The starting design is a 124-residue nanobody that sits against the strands and adjoining loops of its target, a DUF971 domain-containing protein. Every structure and binding outcome described here is computed, and none comes from an experiment.

Target sequence: MTTDQKQTPLDIAIDLKQSEVRIKWQDGHTSVYALDFLRKNCPCALCEEERKKAEATPMYVMSPDLANALGELDPSRPAEKVGQYALQFFWTDGHRSGIYTYAYLRQLG

Starting nanobody: QVQLVESGGGLVQAGGSLRLSCAASRRLSSIYSVAWFRQAPGKEREFVAKIGWFISYTTYGDSVKGRFTISRDKGKNTVYLQMDSLKPEDTAVYYCAAREGGGRYVKPEDFDYWGQGTQVTVSS

Modelled complex:
């Protein structure tokens, strides 16, 4: 299986009842992501910086947005594709700046 | 232009089931979501269920949650509405509708393409 096949989604499903995103990849692998996991691993600059601070300083108190992230998506507009290469998720906390490339998503699971 | 054709309507006894189909005239690649609405005589069109076309995600109206299931088959260019535990108040003309853009939309005026409808009648 080529790198392109490992990062090419054939099917993407969001199950709000189970709080999961499922992606079937062209190479046959299926990724399953809990929504709270995706929110806490948001790839935007602010979320990455918060994770770096938490890693470096165990007593660090995360920002309210990340600390209180429940992993809930907007039920009427949970996500949209970005070009041919990524997804954007619309969290109920108003956060939407993360662009989850398919490469990143495959790396996560 | 997308043309939508509903089928599967009919007469059924309360407690019974029906499956509606919405077939599209061409691939729905430009379509963000497909929804079912219904309209009983003398009432406005009511949102029933919505499914994302590229990303499979479902939304249901409160009156049908737990009883109806929306699904899609991208290869057949078709959306389905499985209706279980039917009640007389589910009697209506059911319409399939599609919207090109994304966003938070469950109102009839937000949908760009409409089928002509299929009648569902639930007898007591």
């Amino acid at each position: 299986m080529t790198t392109d096949q490992k990062q090419t989604p054939l099917d993407i499903a969001i199950d709000l009842k189970q709080s999961e995103v499922r992606i079937k990849w062209q190479d046959g692998h299926t990724s399953v992501y809990a929504l709270d996991f995706l929110r806490k691993n948001c790839p935007c600059a602010l979320c990455e910086e918060e994770r770096k601070k938490a890693e470096a300083t165990p007593m660090y108190v995360m920002s309210p947005d990340l600390a209180n992230a429940l992993g809930e998506l907007d039920p009427s507009r949970p996500a949209e594709k970005v070009g041919q290469y990524a997804l954007q998720f619309f969290w109920t906390d108003g956060h939407r700046s993360g662009i989850y490339t398919y490469a990143y998503l495959r790396q996560l699971g | 232009q997308v043309q939508l054709v509903e089928s599967g309507g009919g007469l059924v006894q309360a407690g019974g089931s029906l499956r509606l189909s919405c077939a599209a005239s061409r691939r729905l690649s430009s379509i963000y979501s497909v929804a079912w609405f219904r309209q009983a005589p003398g009432k406005e069109r009511e949102f029933v269920a919505k499914i994302g076309w590229f990303i499979s995600y479902t939304t249901y109206g409160d009156s049908v949650k737990g009883r109806f299931t929306i699904s899609r088959d991208k290869g057949k260019n078709t959306v389905y509405l499985q209706m279980d535990s039917l009640k007389p108040e589910d009697t209506a003309v059911y319409y399939c509708a599609a919207r090109e853009g994304g966003g938070r939309y469950v109102k009839p005026e937000d949908f760009d393409y409409w089928g002509q409808g299929t009648q569902v009648t639930v007898s007591s």

Residues are numbered sequentially along each chain, without an antibody numbering scheme. CDR2 supplies much of the interface. The binder's Ser56 pairs its backbone with those of target Ile12 and Ile14, as neighboring strands do in a sheet. Beside it, Ile55 nestles among target Ile12, Ile14, Ala79, Glu80 and Leu87, while Phe54 lies against target Ile12 and Lys81. The binder's Lys50, Tyr57 and Thr59 meet the target loop running from Asp74 to Pro78. Outside CDR2, binder Tyr32 and Gly103 contact target Glu80, and binder Arg72 and Arg104 form salt bridges with target Asp11 and Asp74, respectively. Each variant is built on the best design so far, called the baseline, and compared with it.

We begin with I31N in CDR1, where the isoleucine has no lasting contact with the target. Our model suggests that this mutation hinders recognition. The variant cannot be placed reliably on the target, so there are no contacts to explain the loss. The starting design remains the baseline.

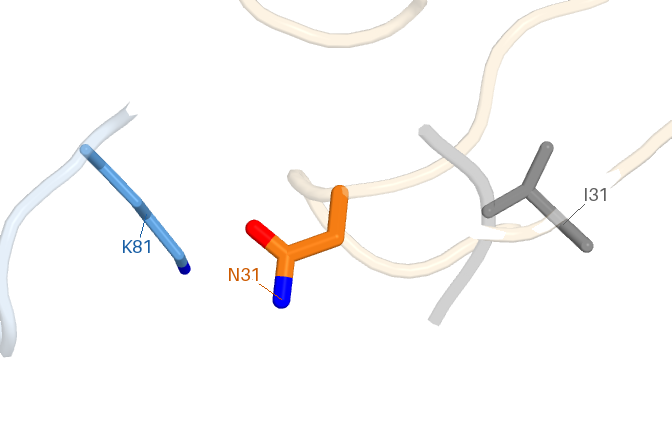
I31N is overlaid on the earlier pose near target Lys81, with the old side chain in gray, the new one in orange and the target in blue. The close-ups each come from a single predicted structure, whose polar contacts are dashed; the discussion ignores those that don't recur across predictions.

R104Q replaces the CDR3 arginine that pairs with target Asp74 and rests on Ser76. According to the prediction, the binder is about as good at holding the target as before. Gln104 keeps neither contact, but the binder's framework Lys74 gains a hydrogen bond to the backbone of target Leu10, which may offset the lost salt bridge. The baseline keeps Arg104.

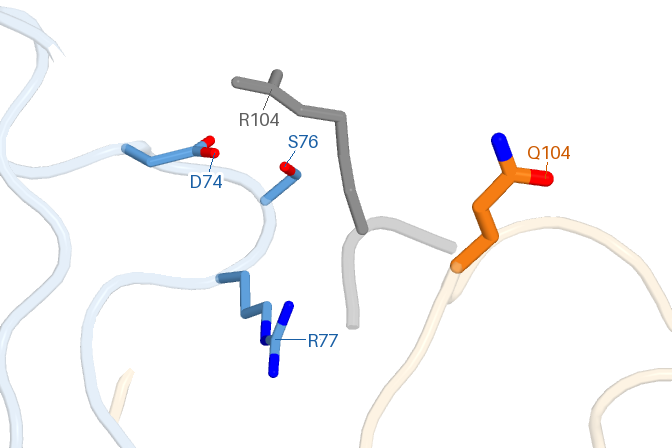
R104Q is shown with target Asp74, Ser76 and Arg77.

R99D/Y105V changes two CDR3 residues, neither of which steadily touches the target. This mutant is expected to bind more avidly than the baseline, and both mutations are carried forward. Asp99 has no stable partner in this structure, and Val105 only grazes target Ser76. The backbone contacts shift, however: binder Gly102 gains a hydrogen bond to target Arg77, while Gly103 loses its bond to target Glu80. The loop may be settling into a better position, though we cannot credit either mutation alone.

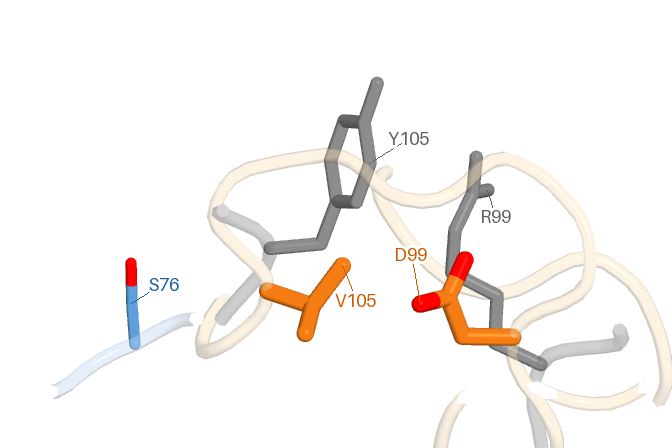
R99D/Y105V is shown with target Ser76.

I31N/V106Y combines the CDR1 asparagine with a CDR3 tyrosine, at positions where neither old residue engages the target. The computed result is probably tighter binding, and this variant becomes the baseline. Asn31 now lies against target Glu80 and hydrogen-bonds to the backbone of Lys81, while Tyr106 rests on target Ser76. Binder Gly102 switches its backbone bond to target Glu80, Gly103 takes up target Arg77, and binder Tyr32 leaves Glu80. Recall that I31N alone is unfavorable in the starting design. Its value may depend on the altered CDR3, or Tyr106 may supply the gain.

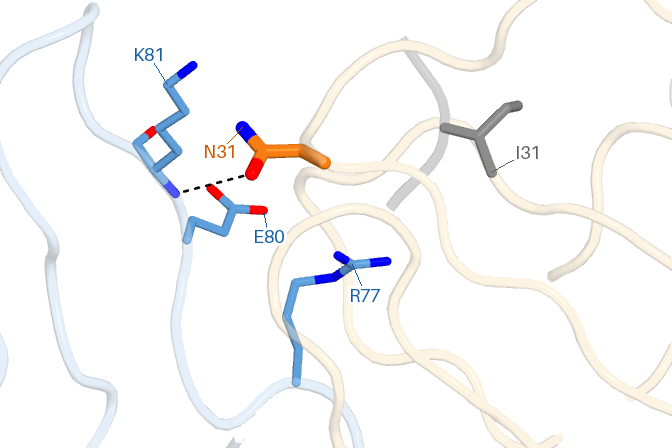
I31N is shown with target Arg77, Glu80 and Lys81, with the old binder overlaid on the new pose.

Y57F removes the hydroxyl from the CDR2 tyrosine that lies against target Pro78. The mutation leaves the nanobody a much weaker binder in the prediction, so Tyr57 stays. Phe57 touches target Ile14, Leu16, Pro75 and Pro78, but binder Asn31 loses its contacts with Glu80 and Lys81, and binder Lys50 loses its hydrogen bond to the backbone of target Ser76. Perhaps the less polar ring settles into the hydrophobic patch and pulls the rest out of alignment. More packing at one position need not improve the whole interface.

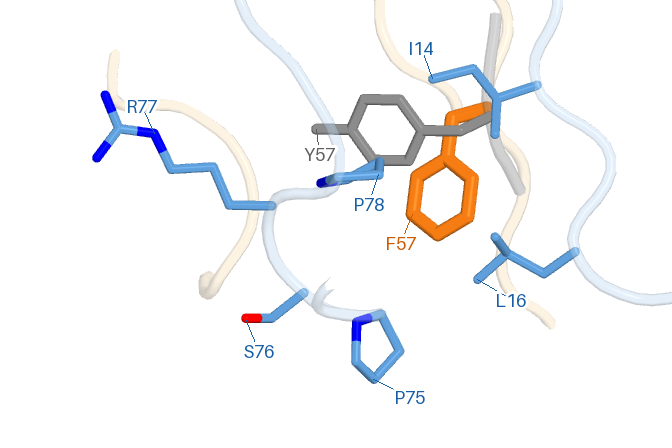
Y57F is shown with target Ile14, Leu16 and Pro75 through Pro78.

S56T adds a methyl group to the serine that pairs with target Ile12 and Ile14 and leans on Ala13. Our model suggests that this enhances recognition, and Thr56 joins the baseline. Its contacts are the same as those of serine, so they do not explain the gain. One plausible reason is that threonine, branched at its beta carbon, favors the extended backbone that strand pairing requires.

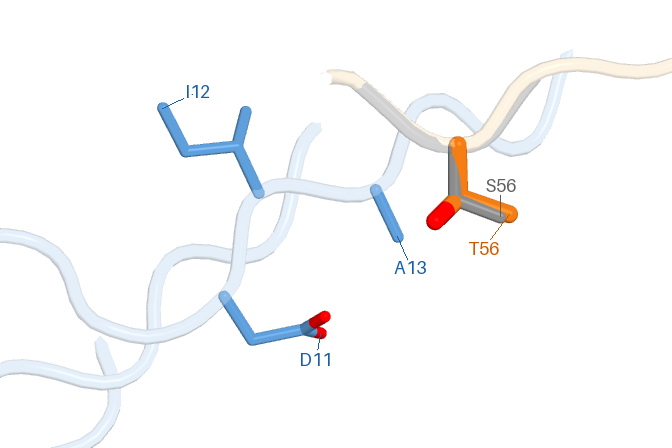
S56T is shown with target Asp11, Ile12 and Ala13.

I55M alters the neighboring isoleucine, which in this baseline fits against target Ile12, Ile14, Ala79 and Glu80. According to the prediction, the binder becomes far worse at holding the target, and the mutation is dropped. Met55 reaches target Leu87 but gives up Ile14. A long, flexible side chain probably matches this site less well than a compact, branched one.

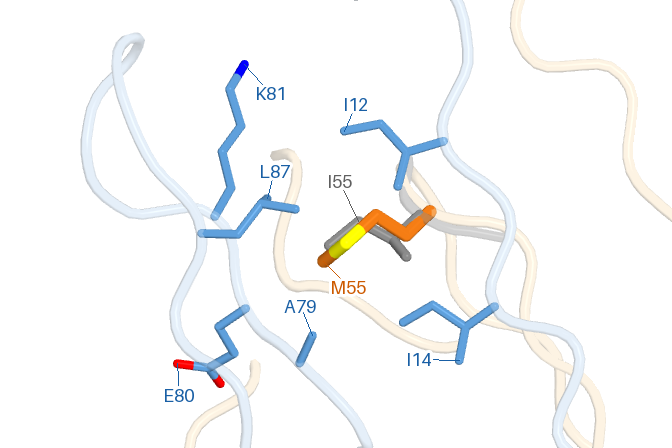
I55M is shown among target Ile12, Ile14, Ala79, Glu80 and Leu87.

I55T puts a smaller, polar residue into that same largely hydrophobic site, keeping the beta branch. The mutant is predicted to bind far less avidly than the baseline, which retains Ile55. No dependable binding geometry emerges, so we can only infer that branching is insufficient without the nonpolar bulk of isoleucine.

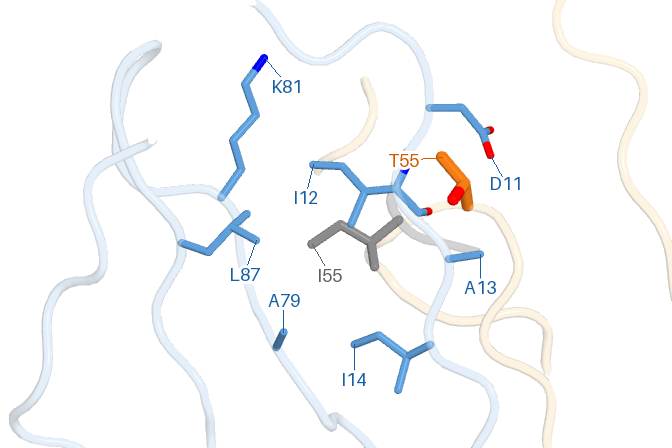
I55T is overlaid on the earlier pose among target Ile12, Ile14, Ala79 and Leu87.

T56S/R104G restores serine at the strand-pairing position and removes the arginine side chain, which pairs with target Asp74 but also lies near the positive charge of target Arg96. The calculation flags this pair as probably looser than the baseline, and it is set aside. Ser56 keeps the backbone pairing, while Gly104 only brushes target Ser76. Binder Gly101 gains a backbone bond to target Arg77, and binder Lys50 no longer sits close to that like charge. However, Gly102 loses its bond to target Glu80, and Asp99 loses the salt bridge it makes with target Arg77 in the current baseline. Reversing the favorable S56T and loosening CDR3 could both contribute.

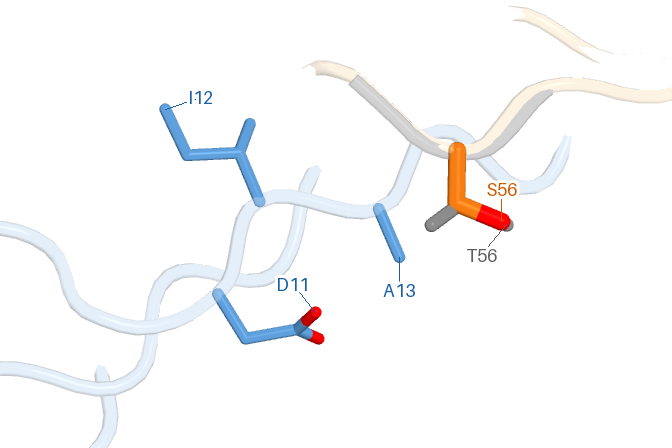
T56S is shown with target Asp11, Ile12 and Ala13.

G52R/D99I replaces a CDR2 glycine that has no regular target contact, along with the aspartate that pairs with target Arg77. Together they leave the nanobody a far weaker predicted binder, and neither is kept. The modelled placement is too uncertain to assign contacts. Arginine may crowd a space suited to glycine, and isoleucine cannot form a salt bridge, but these possible costs cannot be separated.

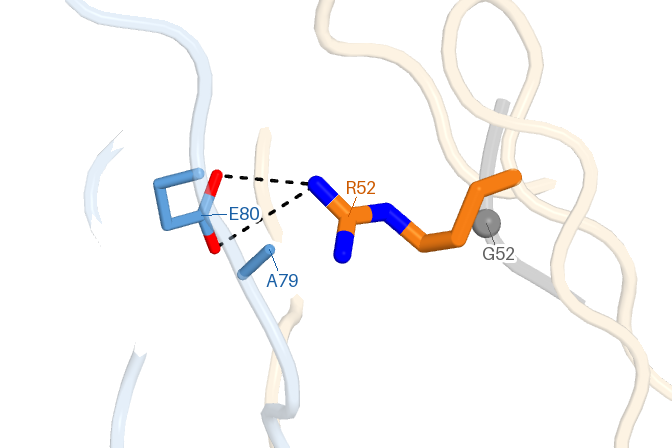
G52R is shown with target Ala79 and Glu80.

S33Y/I55F introduces aromatic rings at CDR1 Ser33, which just grazes target Arg77, and at Ile55 in its hydrophobic site. Our model suggests that the pair greatly hinders recognition, so the baseline stands. Tyr33 lies against target Arg77 and Pro78 and bonds to the backbone of Ala79, while Phe55 keeps the isoleucine's partners and adds target Leu87. Binder Thr56 and Tyr57 gain contacts too, but Thr59 loses its hydrogen bond to target Pro75. These mostly added contacts do not readily explain the result, although the extra bulk may strain the fit.

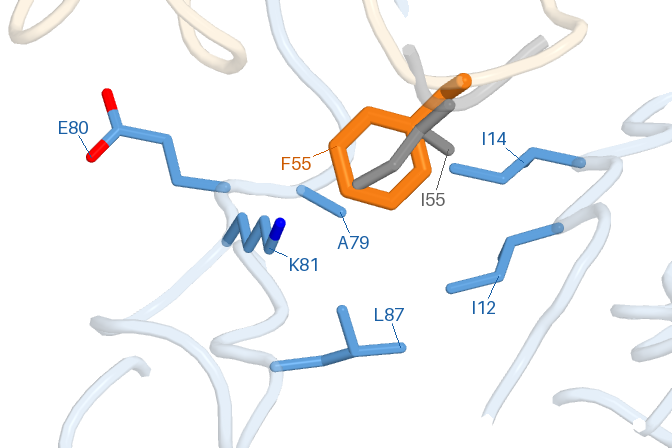
I55F is shown among target Ile12, Ile14, Ala79, Glu80 and Leu87.

F111Y adds a hydroxyl to a CDR3 phenylalanine that makes no sustained contact with the target. According to the prediction, the binder becomes better at holding the target, and Tyr111 enters the baseline. The tyrosine does not engage the target either. Any benefit is presumably indirect, perhaps through support for the shape of CDR3.

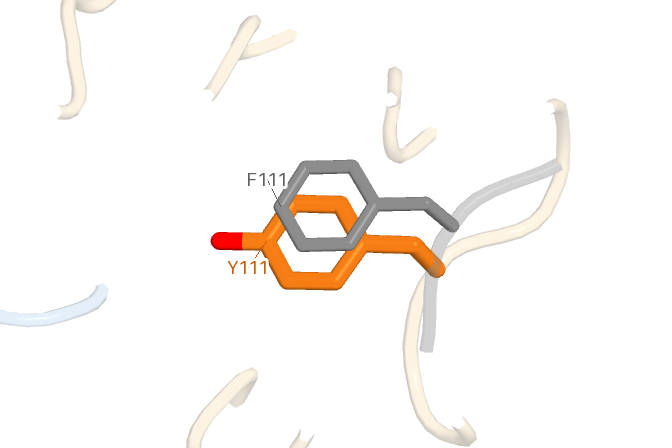
F111Y is shown with no target residue near enough to draw.

G101L/Y106L changes a glycine that skims target Arg77 and Glu80, and a tyrosine that now hydrogen-bonds to target Asp74 while resting on Asp74 and Ser76. This mutant is expected to bind much less avidly than the baseline and is discarded. Leu106 retains only the Ser76 contact. Leu101 makes a backbone bond to target Arg77, but the links from binder Asp99 and Gly103 to Arg77, and from Gly102 to target Glu80, all disappear. Both the missing tyrosine bond and the disruption of this CDR3 network are plausible causes.

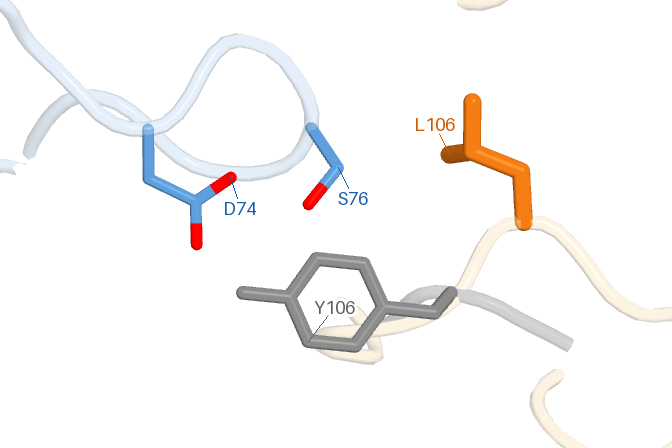
Y106L is shown with target Asp74 and Ser76.

R104G, now on its own, removes the side chain that pairs with target Asp74 near Arg96. The prediction marks it as probably much looser than the baseline, so Arg104 stays. Gly104 scarcely reaches target Ser76, binder Gly102 and Gly103 lose their backbone bonds, and Tyr106 comes away from Ser76, although binder Tyr57 gains contact with target Arg77. Since glutamine is tolerated here in the starting design, charge may be only part of the explanation. Glycine may make the loop too flexible, or the remodelled CDR3 may depend more on the arginine.

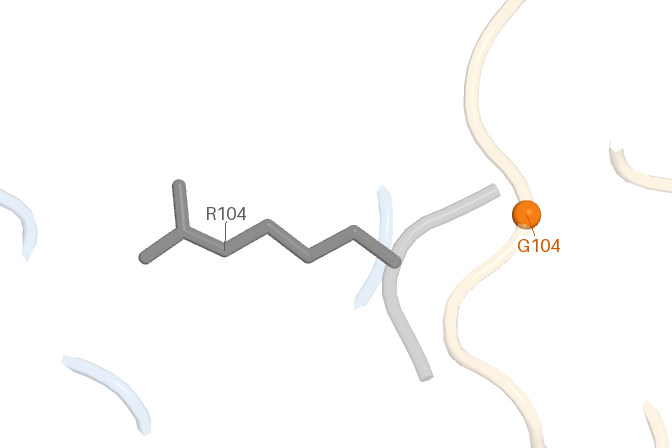
R104G is shown with the old binder overlaid on the new pose and no target residue near enough to draw.

T59I replaces the CDR2 threonine that hydrogen-bonds to the backbone of target Pro75. It leaves the nanobody a much weaker binder in the model and is not adopted. Ile59 sits against target Pro75 and Ser76 but has no hydroxyl to offer, and the CDR3 links to target Arg77 and Glu80 are lost as well. The threonine's bond may therefore help set the orientation of the whole binder.

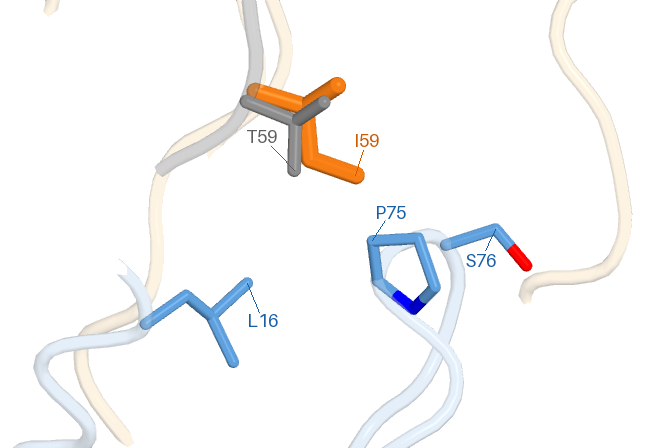
T59I is shown with target Leu16, Pro75 and Ser76.

I55L moves the branch point of the side chain lodged against target Ile12, Ile14, Ala79 and Glu80, without changing its size. Our model suggests that this severely hinders recognition, and Ile55 is retained. Like methionine, leucine gains target Leu87 and loses Ile14. Yet phenylalanine keeps Ile14 in a double mutant that also fares badly, so the requirement is probably the overall shape of isoleucine more than any single contact.

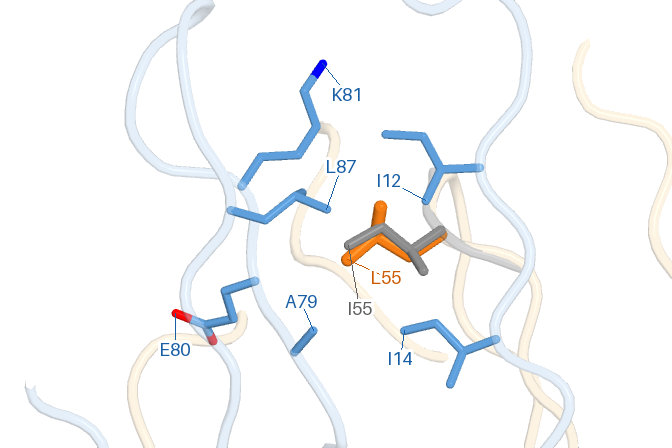
I55L is shown among target Ile12, Ile14, Ala79, Glu80 and Leu87.

G101D places a negative charge where glycine lightly touches target Arg77 and Glu80. According to the prediction, the binder is far worse at holding the target, and the baseline is unchanged. Asp101 bonds to Arg77 through its backbone, while binder Asp99, Gly102 and Gly103 lose their links to the target. The same pattern appears in the variant containing Leu101, which suggests that the loop needs the small size or backbone freedom of glycine here.

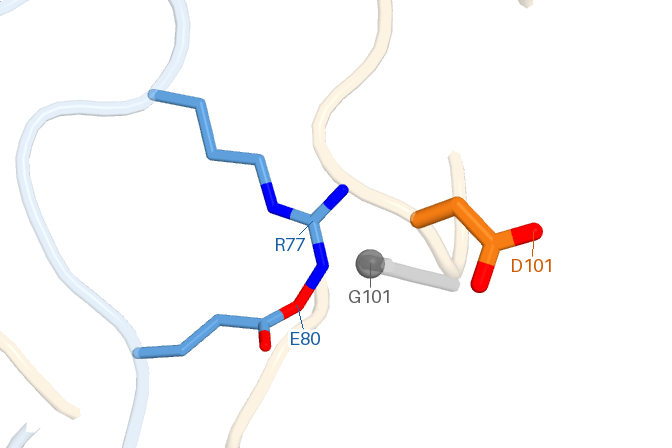
G101D is shown with target Arg77 and Glu80.

N31D/D99Q adds a charge where asparagine contacts target Glu80 and Lys81, and removes the charge that pairs with target Arg77. The mutant is predicted to bind far less avidly than the baseline, and neither mutation is kept. Asp31 sits close to the similarly charged Glu80, and Gln99 finds no stable partner. Binder Gly103 and Val105 pick up target Ser76, but the glycine bonds to target Arg77 and Glu80 vanish, as does the salt bridge from Arg104 to target Asp74. New repulsion and lost attraction may both play a part.

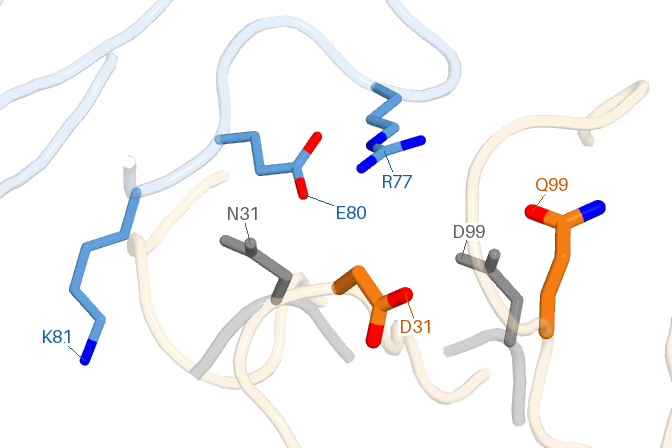
N31D/D99Q is shown with target Arg77, Glu80 and Lys81.

The best design overall is I31N/S56T/R99D/Y105V/V106Y/F111Y. It is predicted to bind far better than the starting nanobody, and its interface is modelled with confidence.

Final nanobody: QVQLVESGGGLVQAGGSLRLSCAASRRLSSNYSVAWFRQAPGKEREFVAKIGWFITYTTYGDSVKGRFTISRDKGKNTVYLQMDSLKPEDTAVYYCAADEGGGRVYKPEDYDYWGQGTQVTVSS

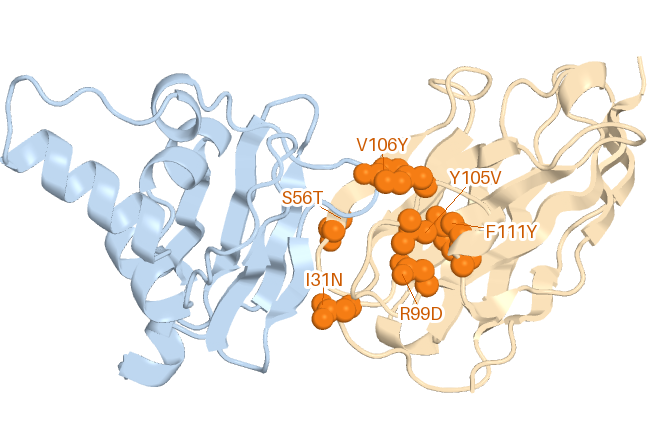
The final complex is shown with the target in pale blue, the binder in pale orange and the side chains that differ from the start as orange spheres.

For this target, the predictions favor a CDR2 that pairs with the strand containing target Ile12 and Ile14. On the binder, that means threonine in preference to serine at position 56 and isoleucine at 55, with Phe54 packing alongside. Tyr57 and Thr59 do best with their hydroxyls intact, and Lys50 supplies a hydrogen bond to the backbone of target Ser76.

Around the target's charged residues, the predictions favor complementary polar partners: binder Asp99 for target Arg77, binder Arg104 and Tyr106 for target Asp74, and, in the company of this CDR3, a neutral Asn31 beside target Glu80. Glycines at binder positions 101 to 103 appear to let the backbone reach Arg77 and Glu80, and Tyr111 seems to help indirectly. The changes to avoid, on these predictions, are reshaping Ile55, trading polar groups at 57 or 59 for hydrophobic packing, adding a side chain at 101 and placing glycine at 104. With less certainty, because they appear only in double mutants, the same goes for bulk at 33 or 52, a negative charge at 31, a neutral residue at 99 and leucine at 106.